# Designing a minibinder for molybdenum cofactor guanylyltransferase

The target is molybdenum cofactor guanylyltransferase from Hyphomicrobiales.

Target sequence: MSGSIAGLVLAGGLSRRMGGGEKGLQLLGGQTMISRVIDRIAPQVETLAINANADPEPYLQFGLPVLPDTIGGHAGPLAGVLTGLEWASTLPGVTHLVSAATDTPFLPLDLVRRFAVLSGPERIVIARSEGNRHPVFGLWPVALREDLAEWLATSDTMKVLAWVHRHDFTFCDFEAAGDDAPDPFFNANTPDELAEAERYLAGTAA

Starting binder sequence: MSREERERRRRLAIELHRYVTQILAALRAKGDEEMIKKVSKEFWEVQKDMKGAEEAIKAFKELLEELRK

This is the structural model for those sequences.
Amino acid sequence: MSGSIAGLVLAGGLSRRMGGGEKGLQLLGGQTMISRVIDRIAPQVETLAINANADPEPYLQFGLPVLPDTIGGHAGPLAGVLTGLEWASTLPGVTHLVSAATDTPFLPLDLVRRFAVLSGPERIVIARSEGNRHPVFGLWPVALREDLAEWLATSDTMKVLAWVHRHDFTFCDFEAAGDDAPDPFFNANTPDELAEAERYLAGTAA
Amino acid sequence: MSREERERRRRLAIELHRYVTQILAALRAKGDEEMIKKVSKEFWEVQKDMKGAEEAIKAFKELLEELRK
Repeated sequence: MSGSIAGLVLAGGLSRRMGGGEKGLQLLGGQTMISRVIDRIAPQVETLAINANADPEPYLQFGLPVLPDTIGGHAGPLAGVLTGLEWASTLPGVTHLVSAATDTPFLPLDLVRRFAVLSGPERIVIARSEGNRHPVFGLWPVALREDLAEWLATSDTMKVLAWVHRHDFTFCDFEAAGDDAPDPFFNANTPDELAEAERYLAGTAA
Repeated sequence: MSREERERRRRLAIELHRYVTQILAALRAKGDEEMIKKVSKEFWEVQKDMKGAEEAIKAFKELLEELRK
């Protein structure tokens, strides 16, 4: 029986790798980028949580569980994924977790549907667009949670794809929504890129 | 941290997750923003080192039962 899918927004360690504060809390068109991500992914999943490790206060407004990592001393997105899988294992009927970044305001509205078509009981699905892999956006079987926990406890690497390659997996390829649309996994790294995203939103809202 | 302590923390975290997810869903339905913040903050603090987790689990279980009335 195919189960339902829970969602996890990874707010913690990934934003710190960029050398700034919480990029998902920056405004885009009067709304934080994380709020735009939540608006787009919440309808696609059975339930949603946020993974954050430093300060939960900015995330309390969304009324979602805010989950710190359960295995201390590890950095990187797989620690957050494990936290999400452990959470998802408590949810009746949930078999998979989808992960998303906080700063991708244009994420596909069919992300989870596209992942589900490719899913299997122990198959990982990773987003790809324009030839770029986006391992922060993945579909993770709950059945793999114990393997991930053991791997993180014993492995000398935290690289996402190192663990993924131990399992059945595939890529799901996404394209921009239209000729002028940004990449679905676009995230603004500079003020100029943010301004470009603002212009796109203003054009589509007209 | 020992293997036994890691396993204990995972078991308690899983039990906490079960109650908090349901509590926050119920509080969102009521629009109780202040309680949402309070529950979320307490949950996050307990989960960091699991001190007082068993007491928190009991309190969250009672809260959930009250919200379901």

All structures and binding verdicts here are computed predictions, with no experiment behind them.

## Design 1: A13N and Q47W

Would A13N in the binder's first helix, with Q47W in its second, be a gain or a loss for binding?

Prediction: A loss. In the starting sequence, our working design, A13 grazes target T70 and Q47 rests against target P68. The variant cannot be placed reliably on the target. Both substitutions add bulk, so crowding of this target loop is plausible, but neither can be blamed individually.

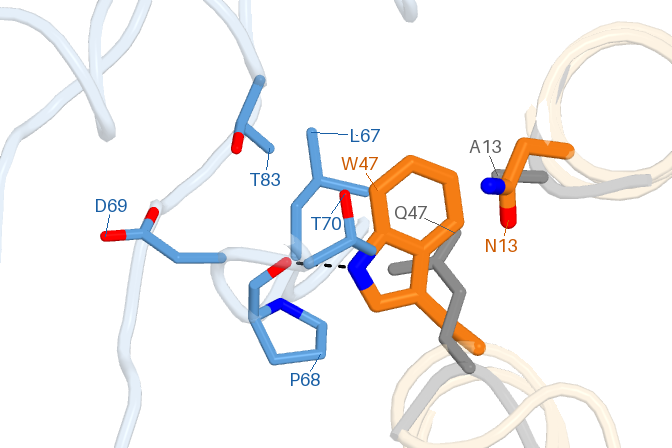
Q47W and A13N near target P68 and T70, with old side chains in gray, new ones in orange and target residues in blue. Here and below, any dashes link polar atoms that lie close in one sampled model; the text goes by what most predictions agree on, which may be fewer bonds.

## Design 2: S40M and K48H

Is the variant with S40M and K48H, both in helix 2, a poorer binder than the working design?

Prediction: No, an equivalent binder. S40 lightly touches target L60 and L64, whereas M40 lies against target P68 and T70 in a different binding pose. H48 loses the lysine's faint contact with target N53. The rearrangement brings no clear advantage and is not kept.

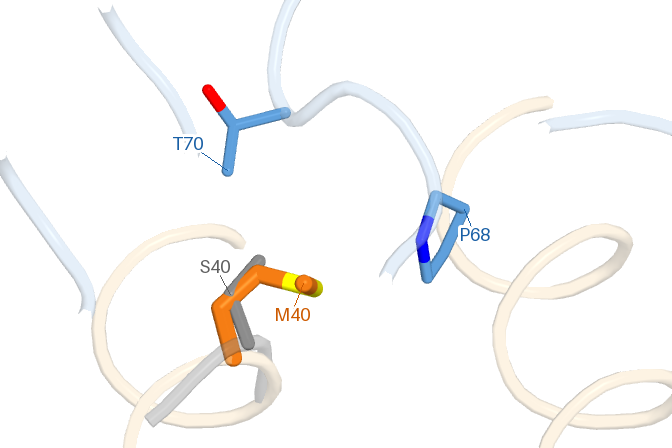
S40M beside target P68 and T70, with the old binder overlaid on the new pose.

## Design 3: T21S

Which label fits T21S in helix 1: beneficial, detrimental or neutral?

Prediction: Detrimental. T21 hydrogen-bonds to target W87 and leans on target L91. Serine keeps the hydroxyl but lacks the methyl group, and the complex becomes uncertain. A hydroxyl alone seems insufficient here, perhaps because the side chain must also fill space.

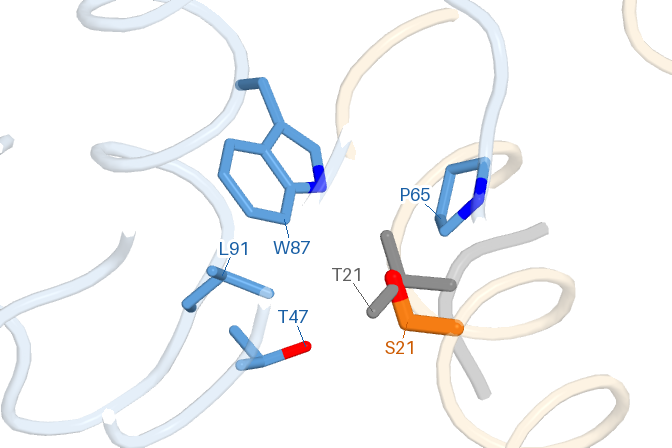
T21S with target T47, P65, W87 and L91.

## Design 4: R10Q

Is R10Q, in helix 1, better, worse or the same for binding?

Prediction: The same. R10 forms salt bridges with target E86 and E146, while the uncharged Q10 only brushes target R145. New contacts, from binder H17 to target T90 and binder F43 to target P65, may compensate, although binder W44 loses target A54. The salt bridges appear dispensable, but the working design keeps R10.

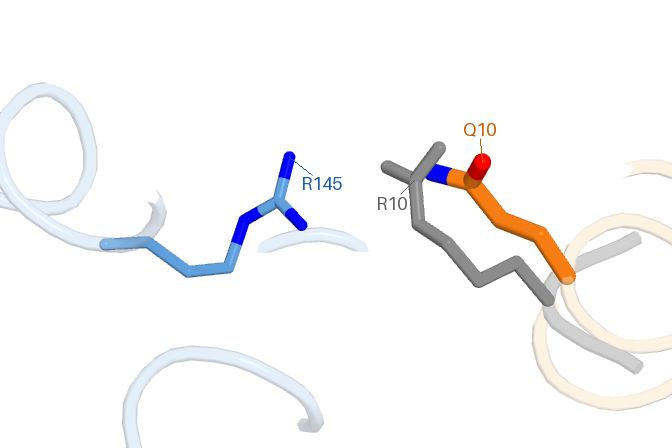
R10Q near target R145, with the old binder overlaid on the new pose.

## Design 5: T21A and W44M

Would T21A in helix 1, with W44M in helix 2, be a gain or a loss?

Prediction: A large loss. W44 hydrogen-bonds to the backbone of target A52 and spreads over target N53, A54, P56, V66 and P68. Methionine has neither its broad ring nor its NH donor, and alanine cannot make T21's bond to target W87. No dependable pose emerges, and either substitution could be responsible.

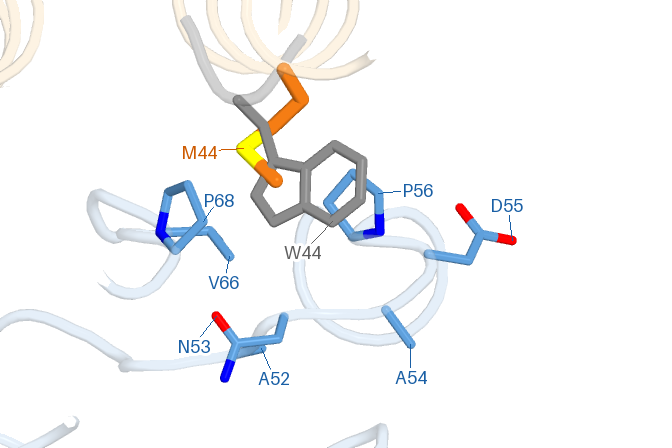
W44M among target A52, N53, P56, V66 and P68.

## Design 6: R10K and L24W

Do R10K and L24W, both in helix 1, make a poorer binder?

Prediction: Yes, a far poorer binder, with no trustworthy pose. Lysine retains the charge that R10 offers target E86 and E146, while tryptophan is much larger than the leucine lying against target P65. Since position 10 tolerates glutamine, crowding at 24 is the likelier cause, though it is not tested alone.

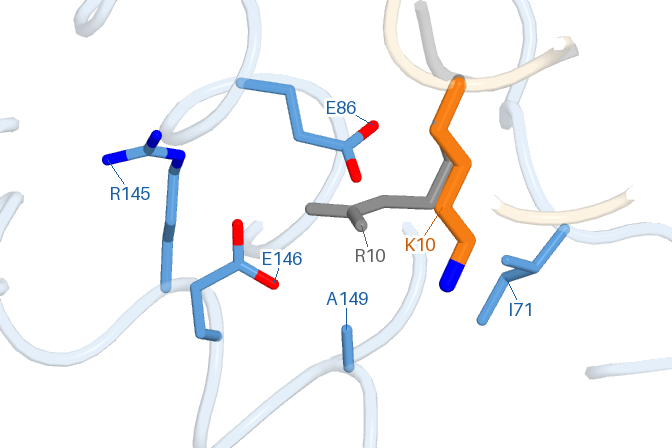
R10K near target E86 and E146, with the variant overlaid on the earlier pose.

## Design 7: I14S and I36V

Is I14S in helix 1, with I36V in helix 2, beneficial, detrimental or neutral?

Prediction: Neutral. The smaller side chains keep their partners, target T90 for S14 and target G63 for V36, suggesting that neither site needs isoleucine's full bulk. Binder H17 and K41 gain target T90 and L60 respectively, while binder T21 loses target L91. The working design stays unchanged.

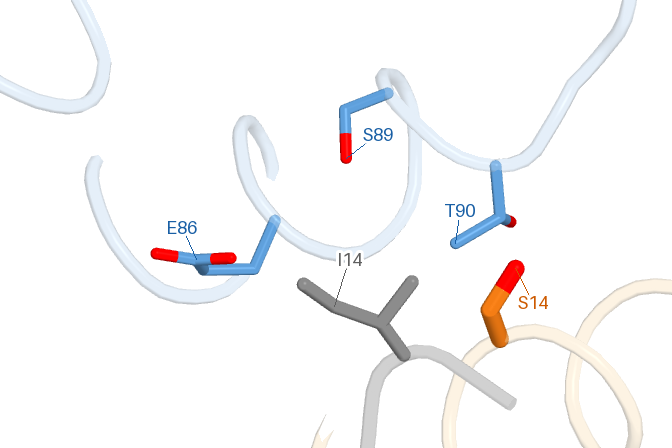
I14S beside target E86, S89 and T90.

## Design 8: W44D and Q47W

With W44D and Q47W in helix 2, is binding better, worse or the same?

Prediction: Much worse. Aspartate puts a small, charged group where W44 covers target P56, V66 and P68. A tryptophan replacing Q47, also next to target P68, does not rescue it, and the binder's placement becomes unclear. Losing the ring at 44 is a plausible cause, but Q47W also appears in design 1's predicted loss.

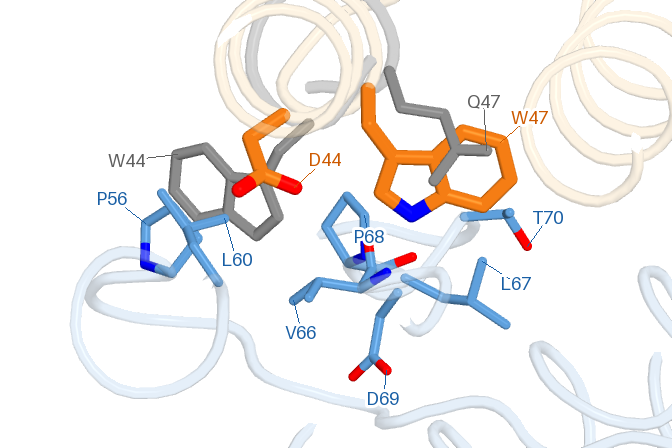
W44D and Q47W near target P56, V66 and P68, with the variant overlaid on the earlier pose.

## Design 9: R10Y and I36Q

Would R10Y in helix 1, with I36Q in helix 2, be a gain or a loss?

Prediction: A large loss, again without a reliable complex. Tyrosine cannot form R10's salt bridges to target E86 and E146, but neither can the tolerated glutamine. The rigid ring may fit badly, or a polar residue at 36 may be unsuited to isoleucine's place against target G63.

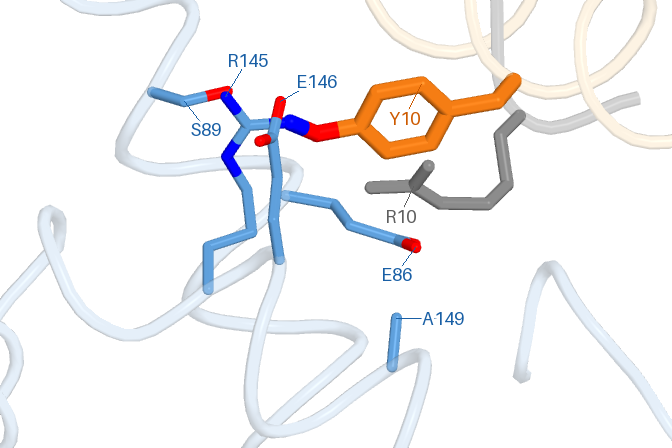
R10Y near target E86, R145 and E146.

## Design 10: H17F and T21V

Do H17F and T21V, both in helix 1, make a poorer binder?

Prediction: No, an equivalent binder. F17 keeps histidine's contacts with target L67 and W87 and extends to target E86 and T90. V21 loses the hydrogen bond to target W87, only skimming it and target L91. A gain and a loss may cancel, or both changes may matter little. Neither is kept.

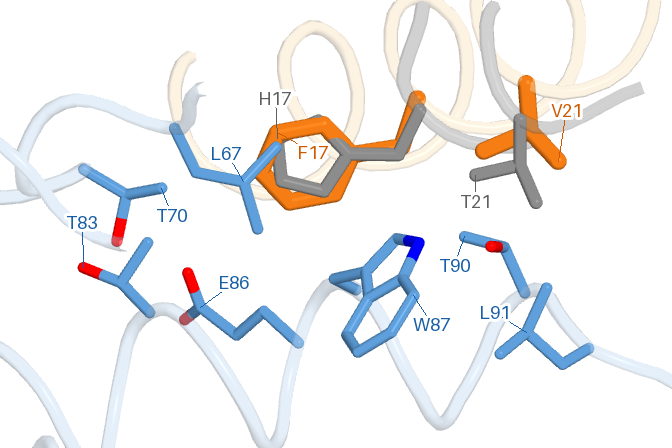
H17F and T21V with target L67, E86, W87, T90 and L91.

## Design 11: R10Q and S40F

Is R10Q in helix 1, with S40F in helix 2, beneficial, detrimental or neutral?

Prediction: Detrimental, and the pose is uncertain. R10Q alone is predicted to be neutral, which points to S40F. Serine sits close to target L60 and L64, where a stiff ring may lack room. Even flexible methionine at 40 comes with a changed pose in design 2.

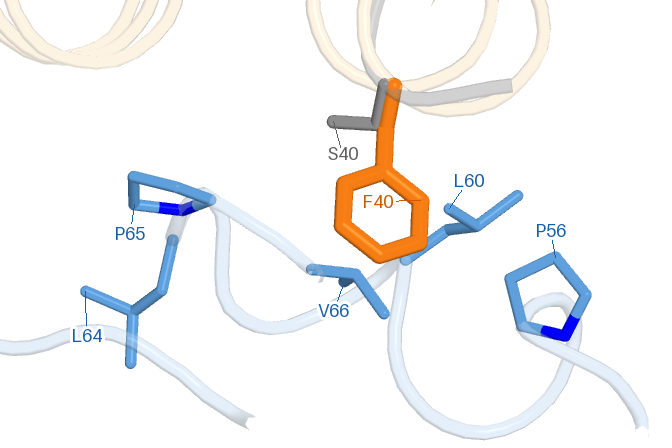
S40F near target L60, L64 and P65, with the variant overlaid on the earlier pose.

## Design 12: T21I

Is T21I, in helix 1, better, worse or the same?

Prediction: The same. Isoleucine gives up the hydrogen bond to target W87 and makes only glancing contact with target T47, P65 and L91. Elsewhere, binder R10 trades its salt bridge to target E86 for a hydrogen bond to target S89. Compared with serine, this suggests that bulk at 21 can make up for a missing bond. T21 stays.

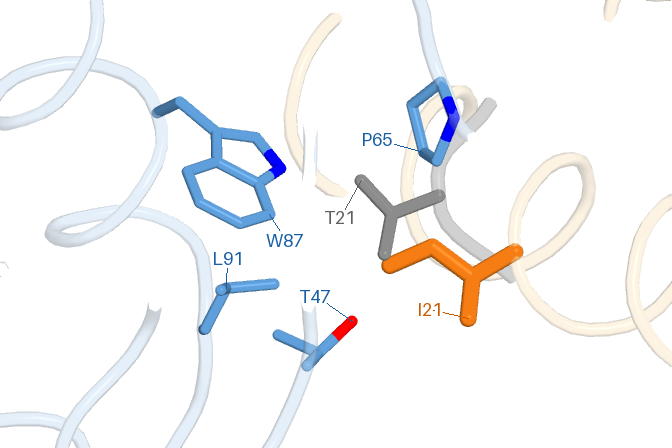
T21I with target T47, P65, W87 and L91.

## Design 13: V20L and F43S

Would V20L in helix 1, with F43S in helix 2, be a gain or a loss?

Prediction: A large gain. V20 has no lasting target contact, but the longer leucine reaches target P65. S43 gives up phenylalanine's contact with target L67. Leucine may improve the nonpolar fit, or removing the ring may let the helices settle better; the contacts alone hardly explain so large an effect. Both substitutions enter the working design.

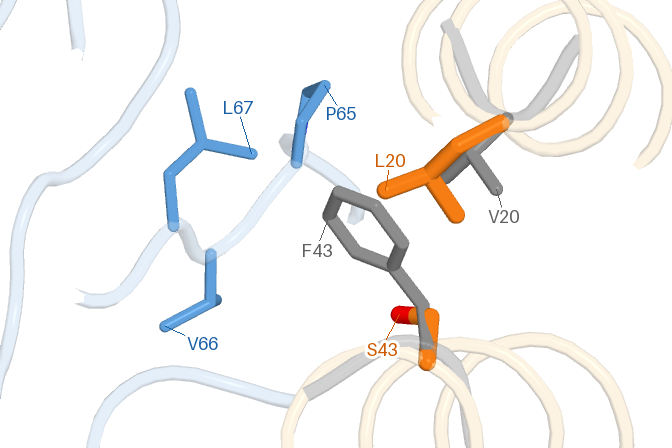
F43S and V20L beside target P65, V66 and L67.

## Design 14: H17Y and M50P

Do H17Y in helix 1 and M50P in a binder loop make a poorer binder than the new working design?

Prediction: No, a better binder. Y17 keeps target L67 and W87 and adds target T70, E86 and T90, so its larger ring may cover this partly polar patch better. Position 50 has no stable target contact before or after, though proline could stiffen the loop. Binder K48 gains a hydrogen bond to the backbone of target N53, while binder R10 approaches the like-charged target R145. Both substitutions are kept, with the credit unresolved.

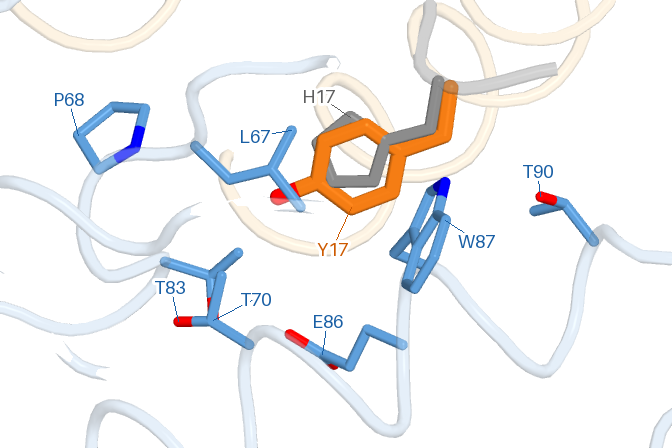
H17Y among target L67, T70, E86, W87 and T90.

## Design 15: T21N

Is T21N, in helix 1, beneficial, detrimental or neutral?

Prediction: Beneficial. Asparagine preserves the hydrogen bond to target W87 and the contact with target L91, and adds a hydrogen bond to target T90. Its amide seems to supply both enough size and extra polar reach. Binder A13 also settles against target T70, binder W44 reaches target D55, and binder S40 bonds to the backbone of target L64. N21 joins the working design.

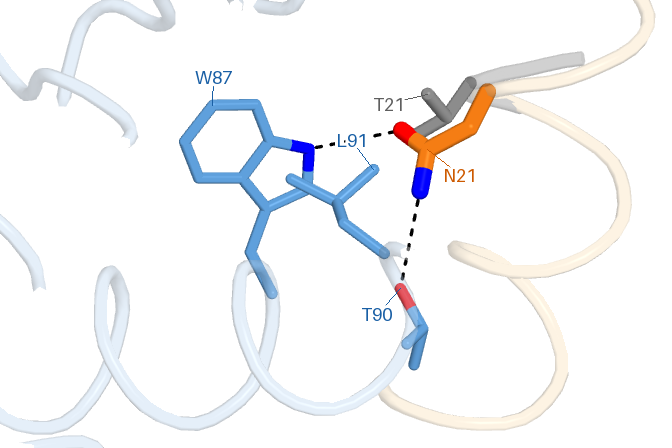
T21N with target W87, T90 and L91.

## Design 16: Y17K and R18K

With Y17K and R18K in helix 1, is binding better, worse or the same?

Prediction: Worse. K17 still meets target L67 and W87 but loses tyrosine's contacts with target E86 and T90. K18 touches target T90 just as arginine does, making the missing ring the likelier cause. Binder S40 also loses its bond to target L64. Neither lysine is kept.

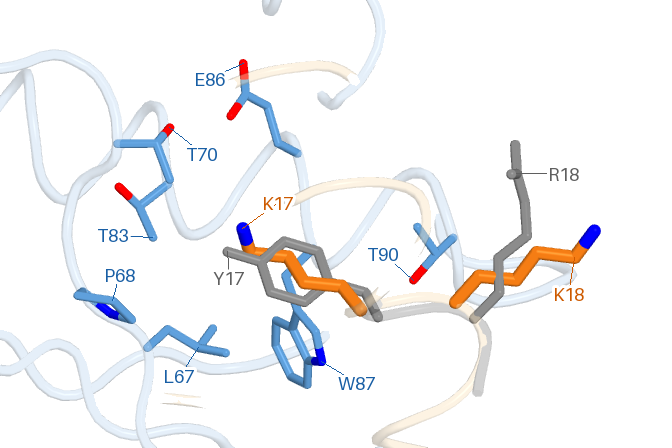
Y17K and R18K near target L67, E86, W87 and T90.

## Design 17: A13G

Would A13G, in helix 1, be a gain or a loss?

Prediction: A loss. Removing alanine's methyl group ends the contact with target T70, and binder W44 loses target D55. Glycine also tends to destabilize helices, which may contribute. A13 stays.

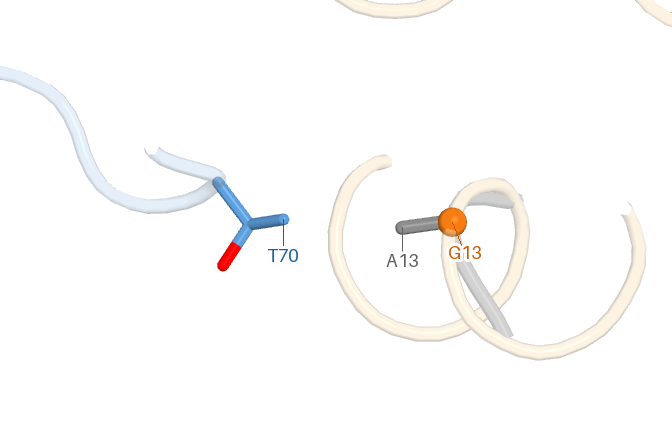
A13G beside target T70.

## What this target wants from a binder

The best overall is design 15, which carries H17Y, V20L, T21N, F43S and M50P. Its interface is modelled with confidence, and it is predicted to bind far better than the starting design.

Final binder sequence: MSREERERRRRLAIELYRYLNQILAALRAKGDEEMIKKVSKESWEVQKDPKGAEEAIKAFKELLEELRK

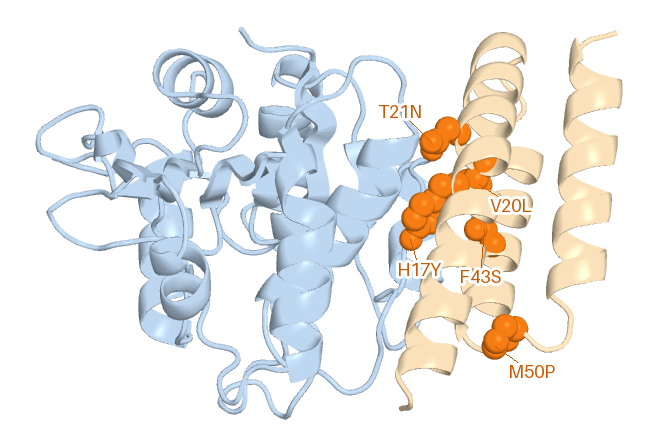
The final complex, with the target in pale blue, the binder in pale orange and side chains that differ from the start as orange spheres.

On the binder's first helix, the predictions favor an aromatic ring at 17 over target L67 and W87, asparagine at 21 bonding to target W87 and T90, and alanine at 13 against target T70. Leucine at 20 is favored together with serine at 43, although its contact with target P65 is not evident in the final model. R10 pairs with target E86 and E146, but its charge appears optional.

On the second helix, they favor keeping tryptophan at 44, across the target loops around A52 to P56 and V66 to P68, and a small serine at 40 that can bond to the backbone of target L64.

They argue against serine at 21, glycine at 13 and probably phenylalanine at 40. Replacing W44, putting lysine at 17, adding tryptophan at 24 or 47, and the substitutions A13N, R10Y and I36Q also look risky, though each of these is seen only alongside another change.